# Fitting a minibinder to a polar patch on a restriction endonuclease

How does a small protein hold on to a surface that water already suits well? This site on a restriction endonuclease from Microvirga sp. VF16 consists of a glycine-containing loop and neighboring helices rich in lysines, amides and hydroxyls. Every polar group that a binder covers gives up some water and needs a suitable partner in return.

The target sequence: MTGREFELYCRDILQEAGWRAALTPGSGDQGADIIAEKEDRRVVIQCKFYNGTVGNKAVQEAYAAAAFQDAPYAVVVTNSVFTKSAHQLAHKNGVLLMHHSDLPRLELIVTSGAGSR

The starting minibinder, 89 residues long: DWVVLEIDENGYEISIDEDGLGIDIDEEDYLIIFDKNGKLKEVVDQDTGANVKDDPKLRKEALKLAEERAKKLPKKYRDKILKEIKKNQ

Backbone model:
């Protein structure tokens, strides 16, 4: 599976869960891979299909992308795991860190107050 | 106990805990992880997500960048972290 295929997979999961989810253009945007909307909630999602651990860069990209898109929620979704530093940075910045298996429950997670900007 | 160290305003972080040493070089797009015994575990290209630990050229590049960042650390941590980096070069 490629990084692009993972983005499509994540989009499809979100669409199946009732989100209006669309891939952003494939180059040059501010780190957003997917913009997902459900009701009045807008979520910017950065997808990371990694053979290695996911670090701070992914968190910073999602944070910046949400700010750029004026979206109240920022998410990093991966097939892998995150460093402890990434968890601390995400907590500080209000970024949500998820494994792709959590995506069907995104609405519950964002409505619980986690990760809001 | 574990410690997250920020090297400068660019968001570099060095962490040390019971699981090992992590060096996150966001401007150069590498994440470098050593295990608790100081052995190199991961060299992640954060653009592609590839663990390039076994690519001699990329490994050397990443470890050189990690060394340059570690030299900016407070003296308390610098020598220990530099030792771990050099051990794996």
């Amino acid at each position: 599976m490629t990084g692009r295929e993972f983005e499509l997979y994540c989009r499809d999961i979100l669409q199946e869960a009732g989100w209006r989810a669309a891939l952003t253009p494939g180059s040059g945007d501010q780190g957003a891979d997917i913009i997902a909307e459900k009701e009045d909630r807008r979520v910017v999602i950065q997808c990371k299909f990694y053979n290695g651990t996911v670090g701070n860069k992914a968190v910073q990209e999602a944070y910046a992308a949400a700010a750029f898109q004026d979206a109240p929620y920022a998410v990093v979704v991966t097939n892998s795991v995150f460093t402890k530093s990434a968890h601390q940075l995400a907590h500080k910045n209000g970024v949500l860190l998820m494994h792709h298996s959590d995506l069907p429950r995104l609405e519950l997670i964002v409505t619980s107050g986690a990760g809001s900007r | 106990d574990w410690v997250v160290l920020e090297i400068d305003e660019n968001g570099y972080e060095i962490s040390i805990d019971e699981d090992g040493l992590g060096i996150d070089i966001d401007e150069e797009d590498y994440l470098i992880i050593f295990d608790k015994n100081g052995k190199l575990k991961e060299v992640v290209d954060q653009d592609t997500g590839a663990n390039v630990k076994d690519d001699p050229k990329l490994r050397k590049e990443a470890l050189k960048l990690a060394e340059e960042r570690a030299k900016k650390l407070p003296k308390k941590y610098r020598d220990k972290i530099l030792k771990e980096i050099k051990k794996n070069q």

All structures and outcomes here are computed predictions, plausible but unverified by experiment.

The binder meets the site with its strands and loops. Each design applies one or two swaps to the baseline, meaning the best binder so far.

## W2S/E13Q

Judge the W2S/E13Q design: does predicted binding to the target drop?

Result: Yes, it drops. Binder W2 rests against target K84 and Q88, whereas serine reaches only K84, adding a hydrogen bond there. Binder E13 hydrogen-bonds to target N56 and S85, and glutamine keeps only N56. Losing either the broad ring or the carboxylate could be responsible.

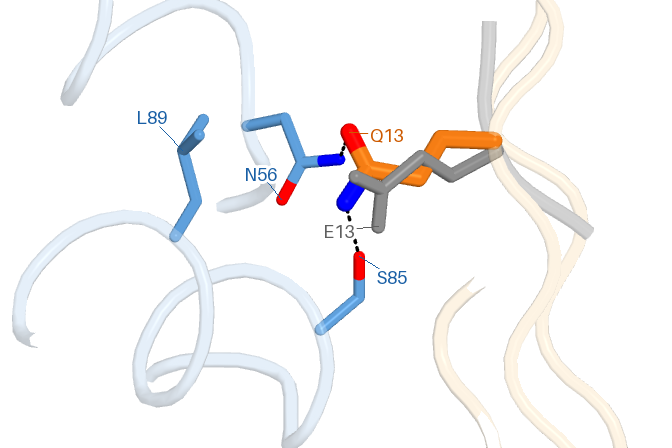
E13Q near target N56, S85 and L89, with the old side chain gray, the new one orange and target residues blue. Dashes in these pictures mark polar contacts in a single prediction; the text counts only contacts that most of the models share.

## Q46R/D47E

Tell me whether Q46R/D47E affects how the binder is predicted to bind.

Result: It seems to: modelled binding weakens sharply. In the baseline, binder Q46 lies against target K57 while binder D47 forms a salt bridge with it. The variant cannot be placed reliably on the target. Arginine may repel the lysine, and the longer glutamate may misplace its charge.

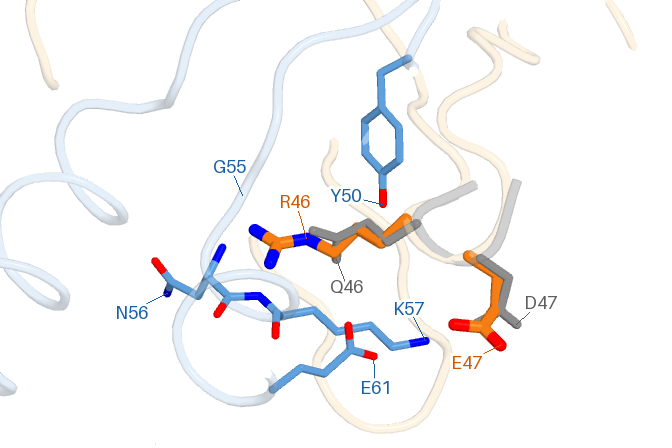
Q46R/D47E with target Y50, G55, N56, K57 and E61.

## L31A/E42Q

Suppose L31A/E42Q were introduced into the binder. What would happen to its binding?

Result: Little change is predicted, and the baseline stays. Alanine gives up most of binder L31's contact with target T53 and T83. Glutamine preserves binder E42's hydrogen bonds to the backbone and side chain of T53, suggesting that they need no charge. Binder Q46 also gains bonds to the target backbone at T53 and G55, which may offset the lost packing.

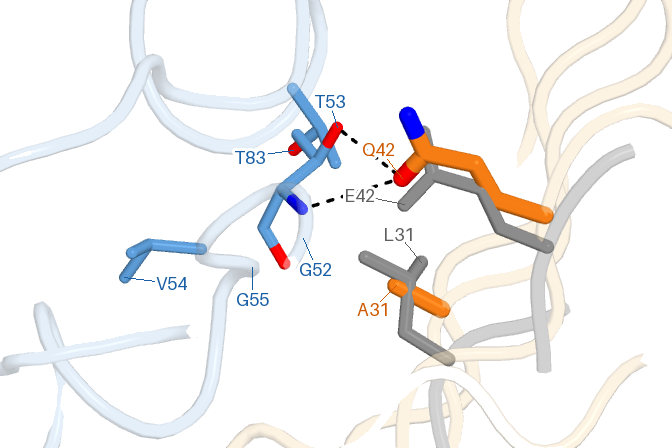
L31A/E42Q beside target G52, T53, V54, G55 and T83.

## Q46L/N51S

Judge the Q46L/N51S design: does modelled binding drop?

Result: Yes, it drops, and the binder sits differently. Binder Q46 contacts target Y50 and K57, but the leucine lies by target L89 and K92. Binder N51 only grazes the target's own N51, and serine finds no lasting partner. Position 46 is the likelier cause, since leucine favors nonpolar company, though neither swap is tested alone.

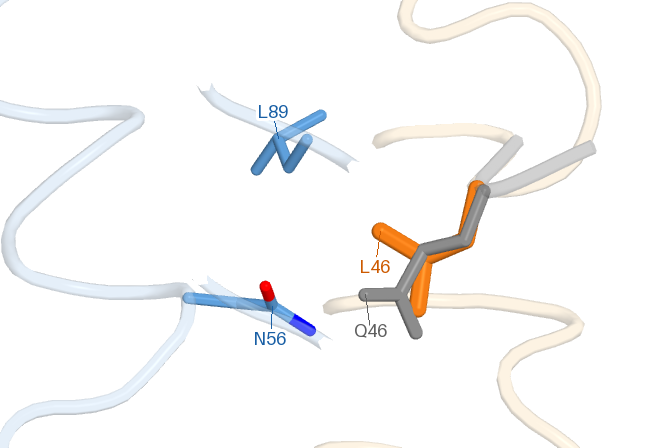
Q46L with target N56 and L89.

## D47Q

Tell me whether D47Q affects the binder's computed hold on the target.

Result: It seems to: predicted binding weakens greatly. Binder D47 pairs with the positive charge of target K57, and with glutamine there, no dependable arrangement of the complex emerges. This lone swap suggests that the salt bridge anchors the binder, although glutamine changes length as well as charge.

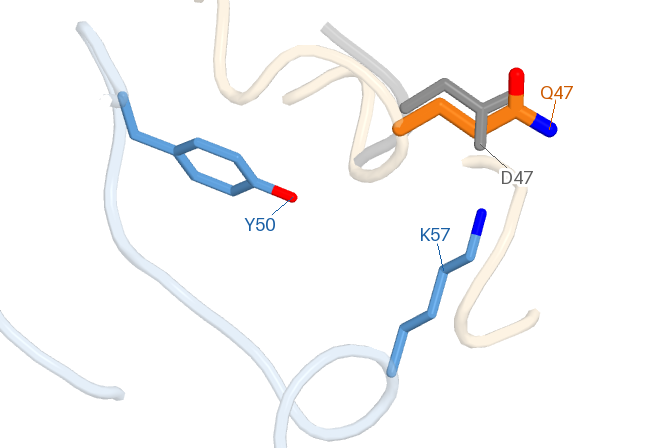
D47Q near target Y50 and K57.

## I7E/D24E

Suppose the binder carried I7E/D24E. What would happen to its binding?

Result: It is predicted to improve, and both swaps enter the baseline. Binder D24 hydrogen-bonds to the backbone of target N56. The longer glutamate instead reaches the backbone of target K84 and S85 and leans on T83. Backbone NH groups near the start of a helix generally suit a carboxylate. Binder Y12 also gains contact with target K57 and Q60. Binder position 7 has no regular partner before or after, but may still contribute.

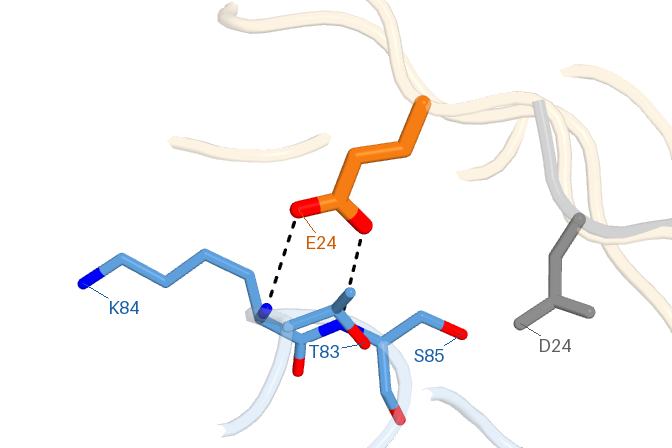
D24E with target T83, K84 and S85.

## E6G/G22A

Judge the E6G/G22A design: is binding expected to drop?

Result: No, predicted binding climbs, and both swaps are kept. Neither position engages the target before or after, so the effect looks indirect. Binder E24 leaves target T83 and bonds to the backbone of N56, a contact that binder D26 loses. Binder D29 settles against target K57, while binder Y12 stops resting on target Q60.

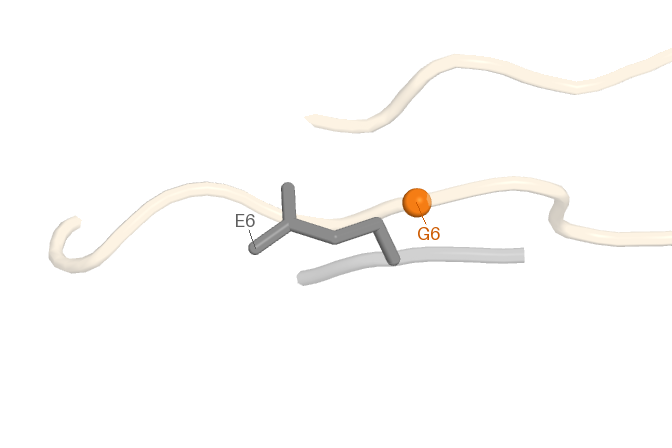
E6G, with no target residue close enough to draw.

## E42G/D47N

Tell me whether E42G/D47N affects modelled binding.

Result: It seems to: the prediction is far weaker, with no trustworthy placement. Glycine removes the binder side chain that hydrogen-bonds to target T53. Asparagine keeps the size of binder D47 but cannot form its salt bridge with target K57. Any relief from the nearby negative charge of target E61 is apparently too small to compensate.

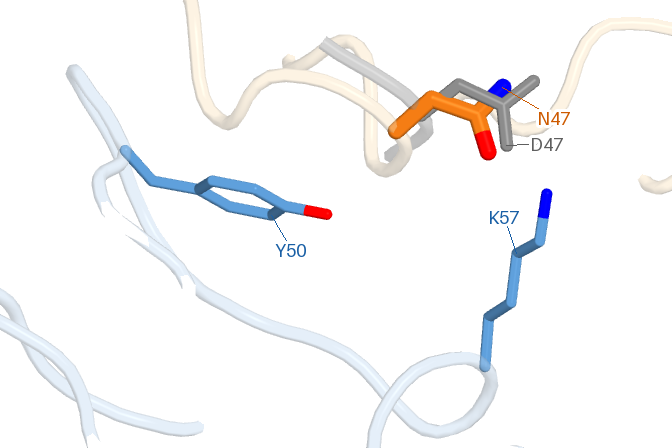
D47N beside target Y50 and K57.

## E24I

Suppose E24I were introduced. How would binding respond?

Result: It is expected to weaken severely. Binder E24 hydrogen-bonds to both the backbone and the side chain of target N56, and with isoleucine the binder's position becomes uncertain. A branched hydrocarbon can replace neither interaction, so it probably leaves those polar groups without a partner.

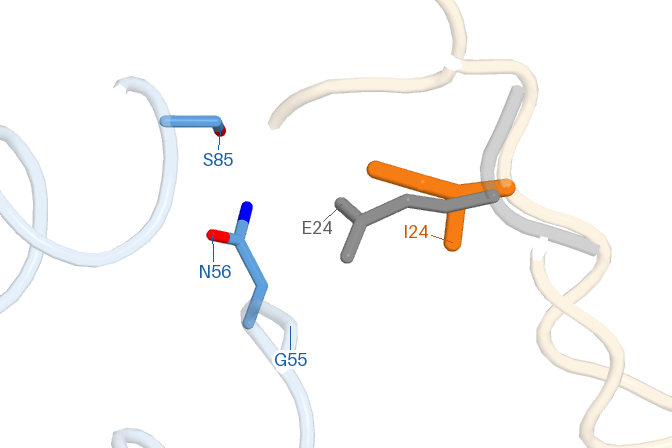
E24I with target G55, N56 and S85.

## E13D/L31M

Judge the E13D/L31M design: does computed binding drop?

Result: Yes, it drops steeply. The shorter aspartate loses binder E13's hydrogen bond to target S85. Methionine retains binder L31's contacts with target T53 and T83 and adds G55, while binder Q46 loses its bonds to the T53 and G55 backbone. Methionine may crowd that loop, though either swap could be at fault. New contacts from binder Y12 to target L89 and K92 do not make up the loss.

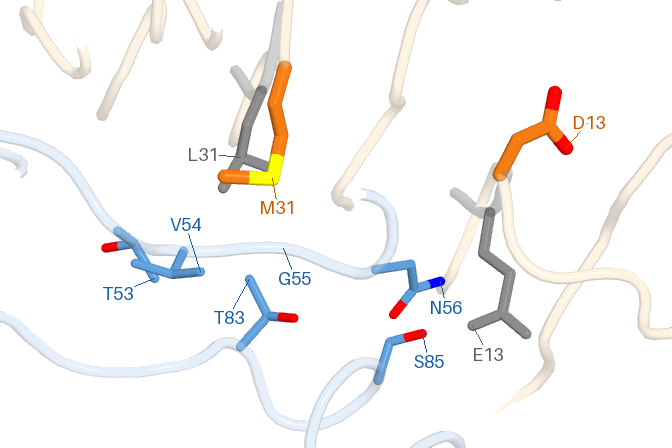
E13D/L31M among target T53, V54, G55, N56, T83 and S85.

## N88Y

Tell me whether N88Y affects predicted binding to the target.

Result: It seems to: modelled binding improves, and the swap joins the baseline. Position 88 lies in the binder's second helix, where neither asparagine nor tyrosine keeps in touch with the target. The contacts do not explain this gain.

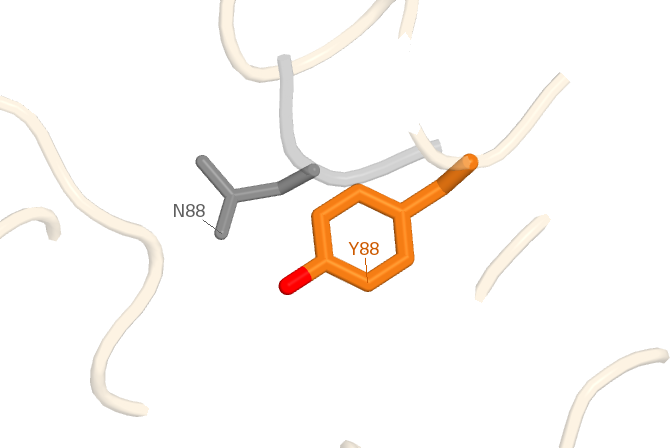
N88Y, with no target residue near enough to show.

## E42D

Suppose the binder took on E42D. What would happen to its binding?

Result: It is predicted to weaken greatly. Binder E42 hydrogen-bonds to the backbone and hydroxyl of target T53, which aspartate scarcely reaches. Aspartate keeps the charge but is one methylene shorter, whereas the earlier glutamine keeps the length and the bonds. Reach therefore appears to matter more than charge here.

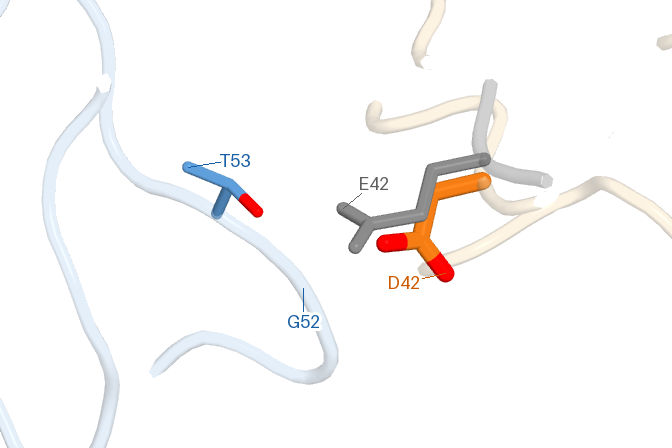
E42D next to target G52 and T53.

## Y12W

Judge the Y12W design: does predicted binding drop?

Result: No, it holds steady, and the baseline keeps tyrosine. Binder Y12 uses its backbone to hydrogen-bond with target N56 and S85, and lies against S85 and Q88. Tryptophan preserves all of this, adding contact with target K84 and a hydrogen bond to Q88. The additions bring no evident benefit, perhaps because either aromatic residue already supplies what matters.

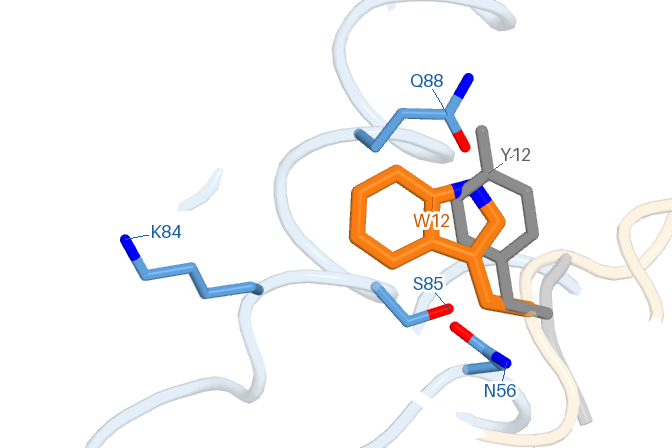
Y12W with target N56, K84, S85 and Q88.

## L31E/Q46K

Tell me whether L31E/Q46K affects how the binder is expected to bind.

Result: It seems to: computed binding falls a long way, and the complex has no reliable geometry. Glutamate puts a charge where binder L31 covers target T53 and T83. Lysine removes the binder amide that bonds to the backbone of target T53 and G55, and brings positive charge toward K57. Either change could be costly.

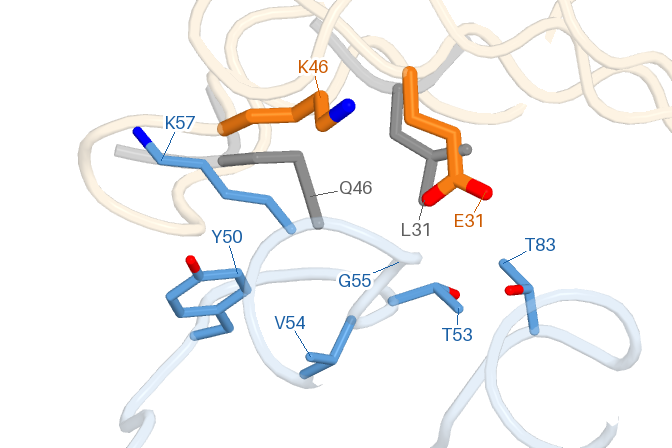
L31E/Q46K among target Y50, T53, V54, G55, K57 and T83.

## Y12W/E42D

Suppose Y12W and E42D were introduced together. What would binding do?

Result: It is expected to weaken sharply. Binder W12 keeps the tyrosine's backbone bonds to target N56 and S85, but binder D42 again loses the hydrogen bonds to target T53. The single swaps point to E42D as the cause, with the larger ring offering no rescue.

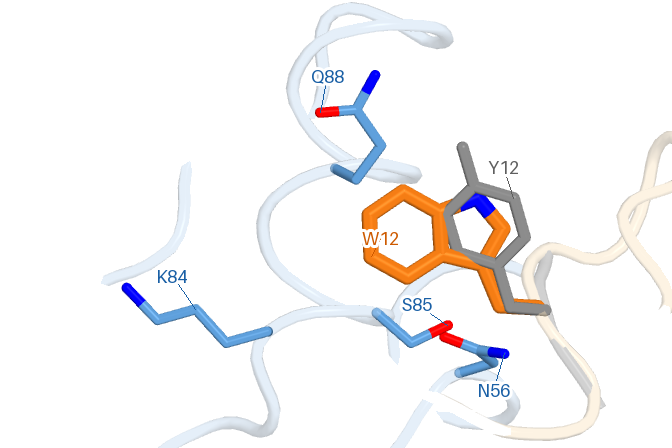
Y12W beside target N56, K84, S85 and Q88.

## V44S

Judge the V44S design: does modelled binding drop?

Result: Yes, it drops. Binder V44 sits against target G52, while serine only brushes G52 and T53. Binder N51 also loses touch with target N51, although binder E42 gains some packing against target T53. Glycine leaves the target backbone exposed, and valine's methyl groups probably cover it better than a small hydroxyl can.

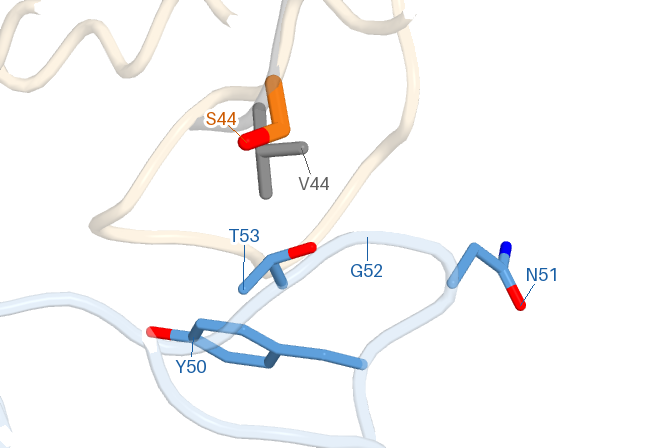
V44S near target Y50, N51, G52 and T53.

## E9L/D47G

Tell me whether E9L/D47G affects computed binding.

Result: It seems to: predicted binding is much weaker. Binder E9 skims target L89, whereas leucine settles on target Q60, and binder N10 loses its contacts with Q60 and N56. Glycine meanwhile erases binder D47's salt bridge to target K57. That fits the D47Q outcome, but the leucine may share the blame.

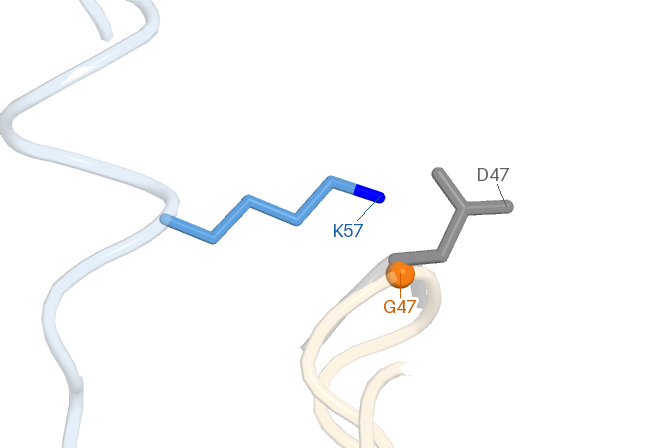
D47G with target K57.

## E7S/E42R

Suppose E7S/E42R were introduced into the binder. How would its binding fare?

Result: It is predicted to weaken severely, leaving the binder's placement unresolved. Binder E7 has only a glancing contact with target K92, whereas binder E42 hydrogen-bonds to target T53. Arginine, a long hydrogen-bond donor, is probably a poor substitute for that acceptor, though the serine's share is unknown.

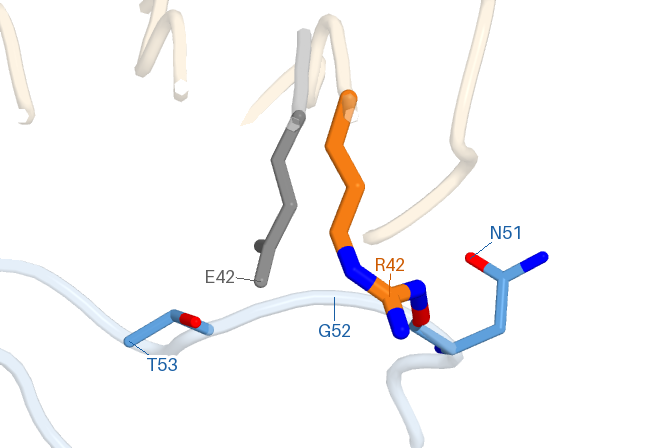
E42R near target N51, G52 and T53.

## E7L

Judge the E7L design: does predicted binding drop?

Result: Yes, it drops steeply. Binder E7 hardly meets target K92, and leucine has no persistent contact, so direct interactions explain little. Nearby, however, binder N10 and Y12 lose their backbone bonds to target N56, and N10 no longer rests on target Q60. Position 7 may help set the course of this stretch of the binder.

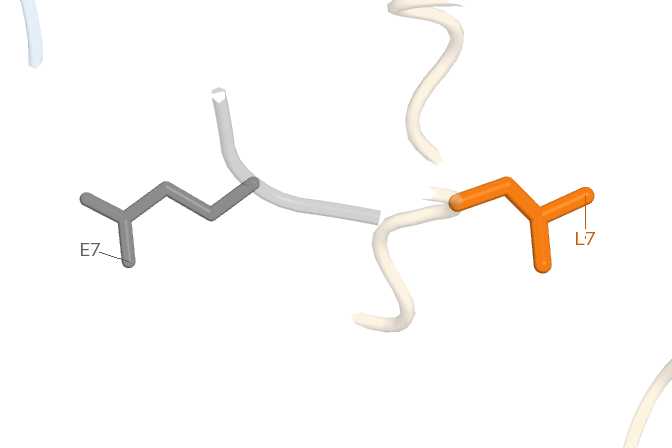
E7L, with no target residue close enough to appear.

## The best design: E6G/I7E/G22A/D24E/N88Y

With these swaps carried forward, the binder is predicted to bind far better than the starting design, and its interface is modelled with confidence.

Its sequence: DWVVLGEDENGYEISIDEDGLAIEIDEEDYLIIFDKNGKLKEVVDQDTGANVKDDPKLRKEALKLAEERAKKLPKKYRDKILKEIKKYQ

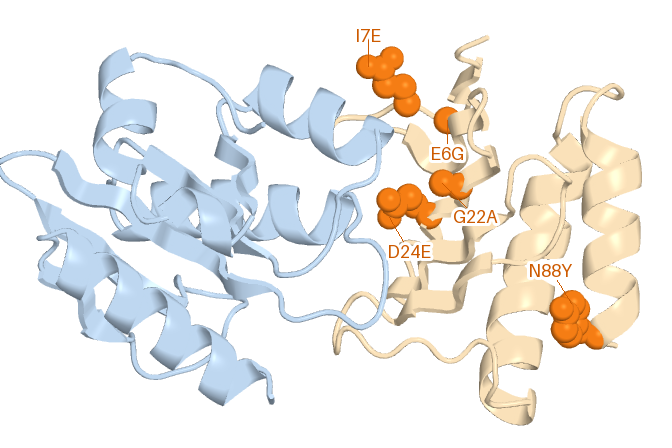
The whole final complex, with the target pale blue, the binder pale orange and side chains that differ from the start as orange spheres.

## What does this target want from a binder?

The predictions favor polar side chains of suitable reach along the target's Y50 to K57 stretch. Binder position 42 calls for a hydrogen-bond acceptor long enough to meet target T53: glutamate serves, and glutamine appears to as well. Binder D47 supplies a salt bridge to target K57, joined by binder D29, which is untested. Glutamate at binder position 24 and glutamine at 46 give partners to the target backbone at N56, T53 and G55.

Around these bonds, the predictions favor modest nonpolar cover, with binder V44 over target G52 and binder L31 and I33 against target T53, although alanine at 31 is tolerated alongside E42Q. Binder W2 and either tyrosine or tryptophan at 12 lie along the target helix bearing Q88, while the backbones of binder N10 and Y12 bond to target N56. Binder G6, E7, A22 and Y88 are worth keeping despite making little or no direct contact.

The clearest things to avoid in the binder, judging from single swaps, are shortening E42, exchanging D47 for a neutral amide, placing isoleucine at 24 or leucine at 7, and trimming V44 to serine. Every design that replaces binder E13 or Q46 also has weaker predicted binding, though always in company with another swap. Added contact alone is a poor guide here, and the predictions favor designs that keep the hydrogen bonds to the target's loop and the salt bridge to K57 intact.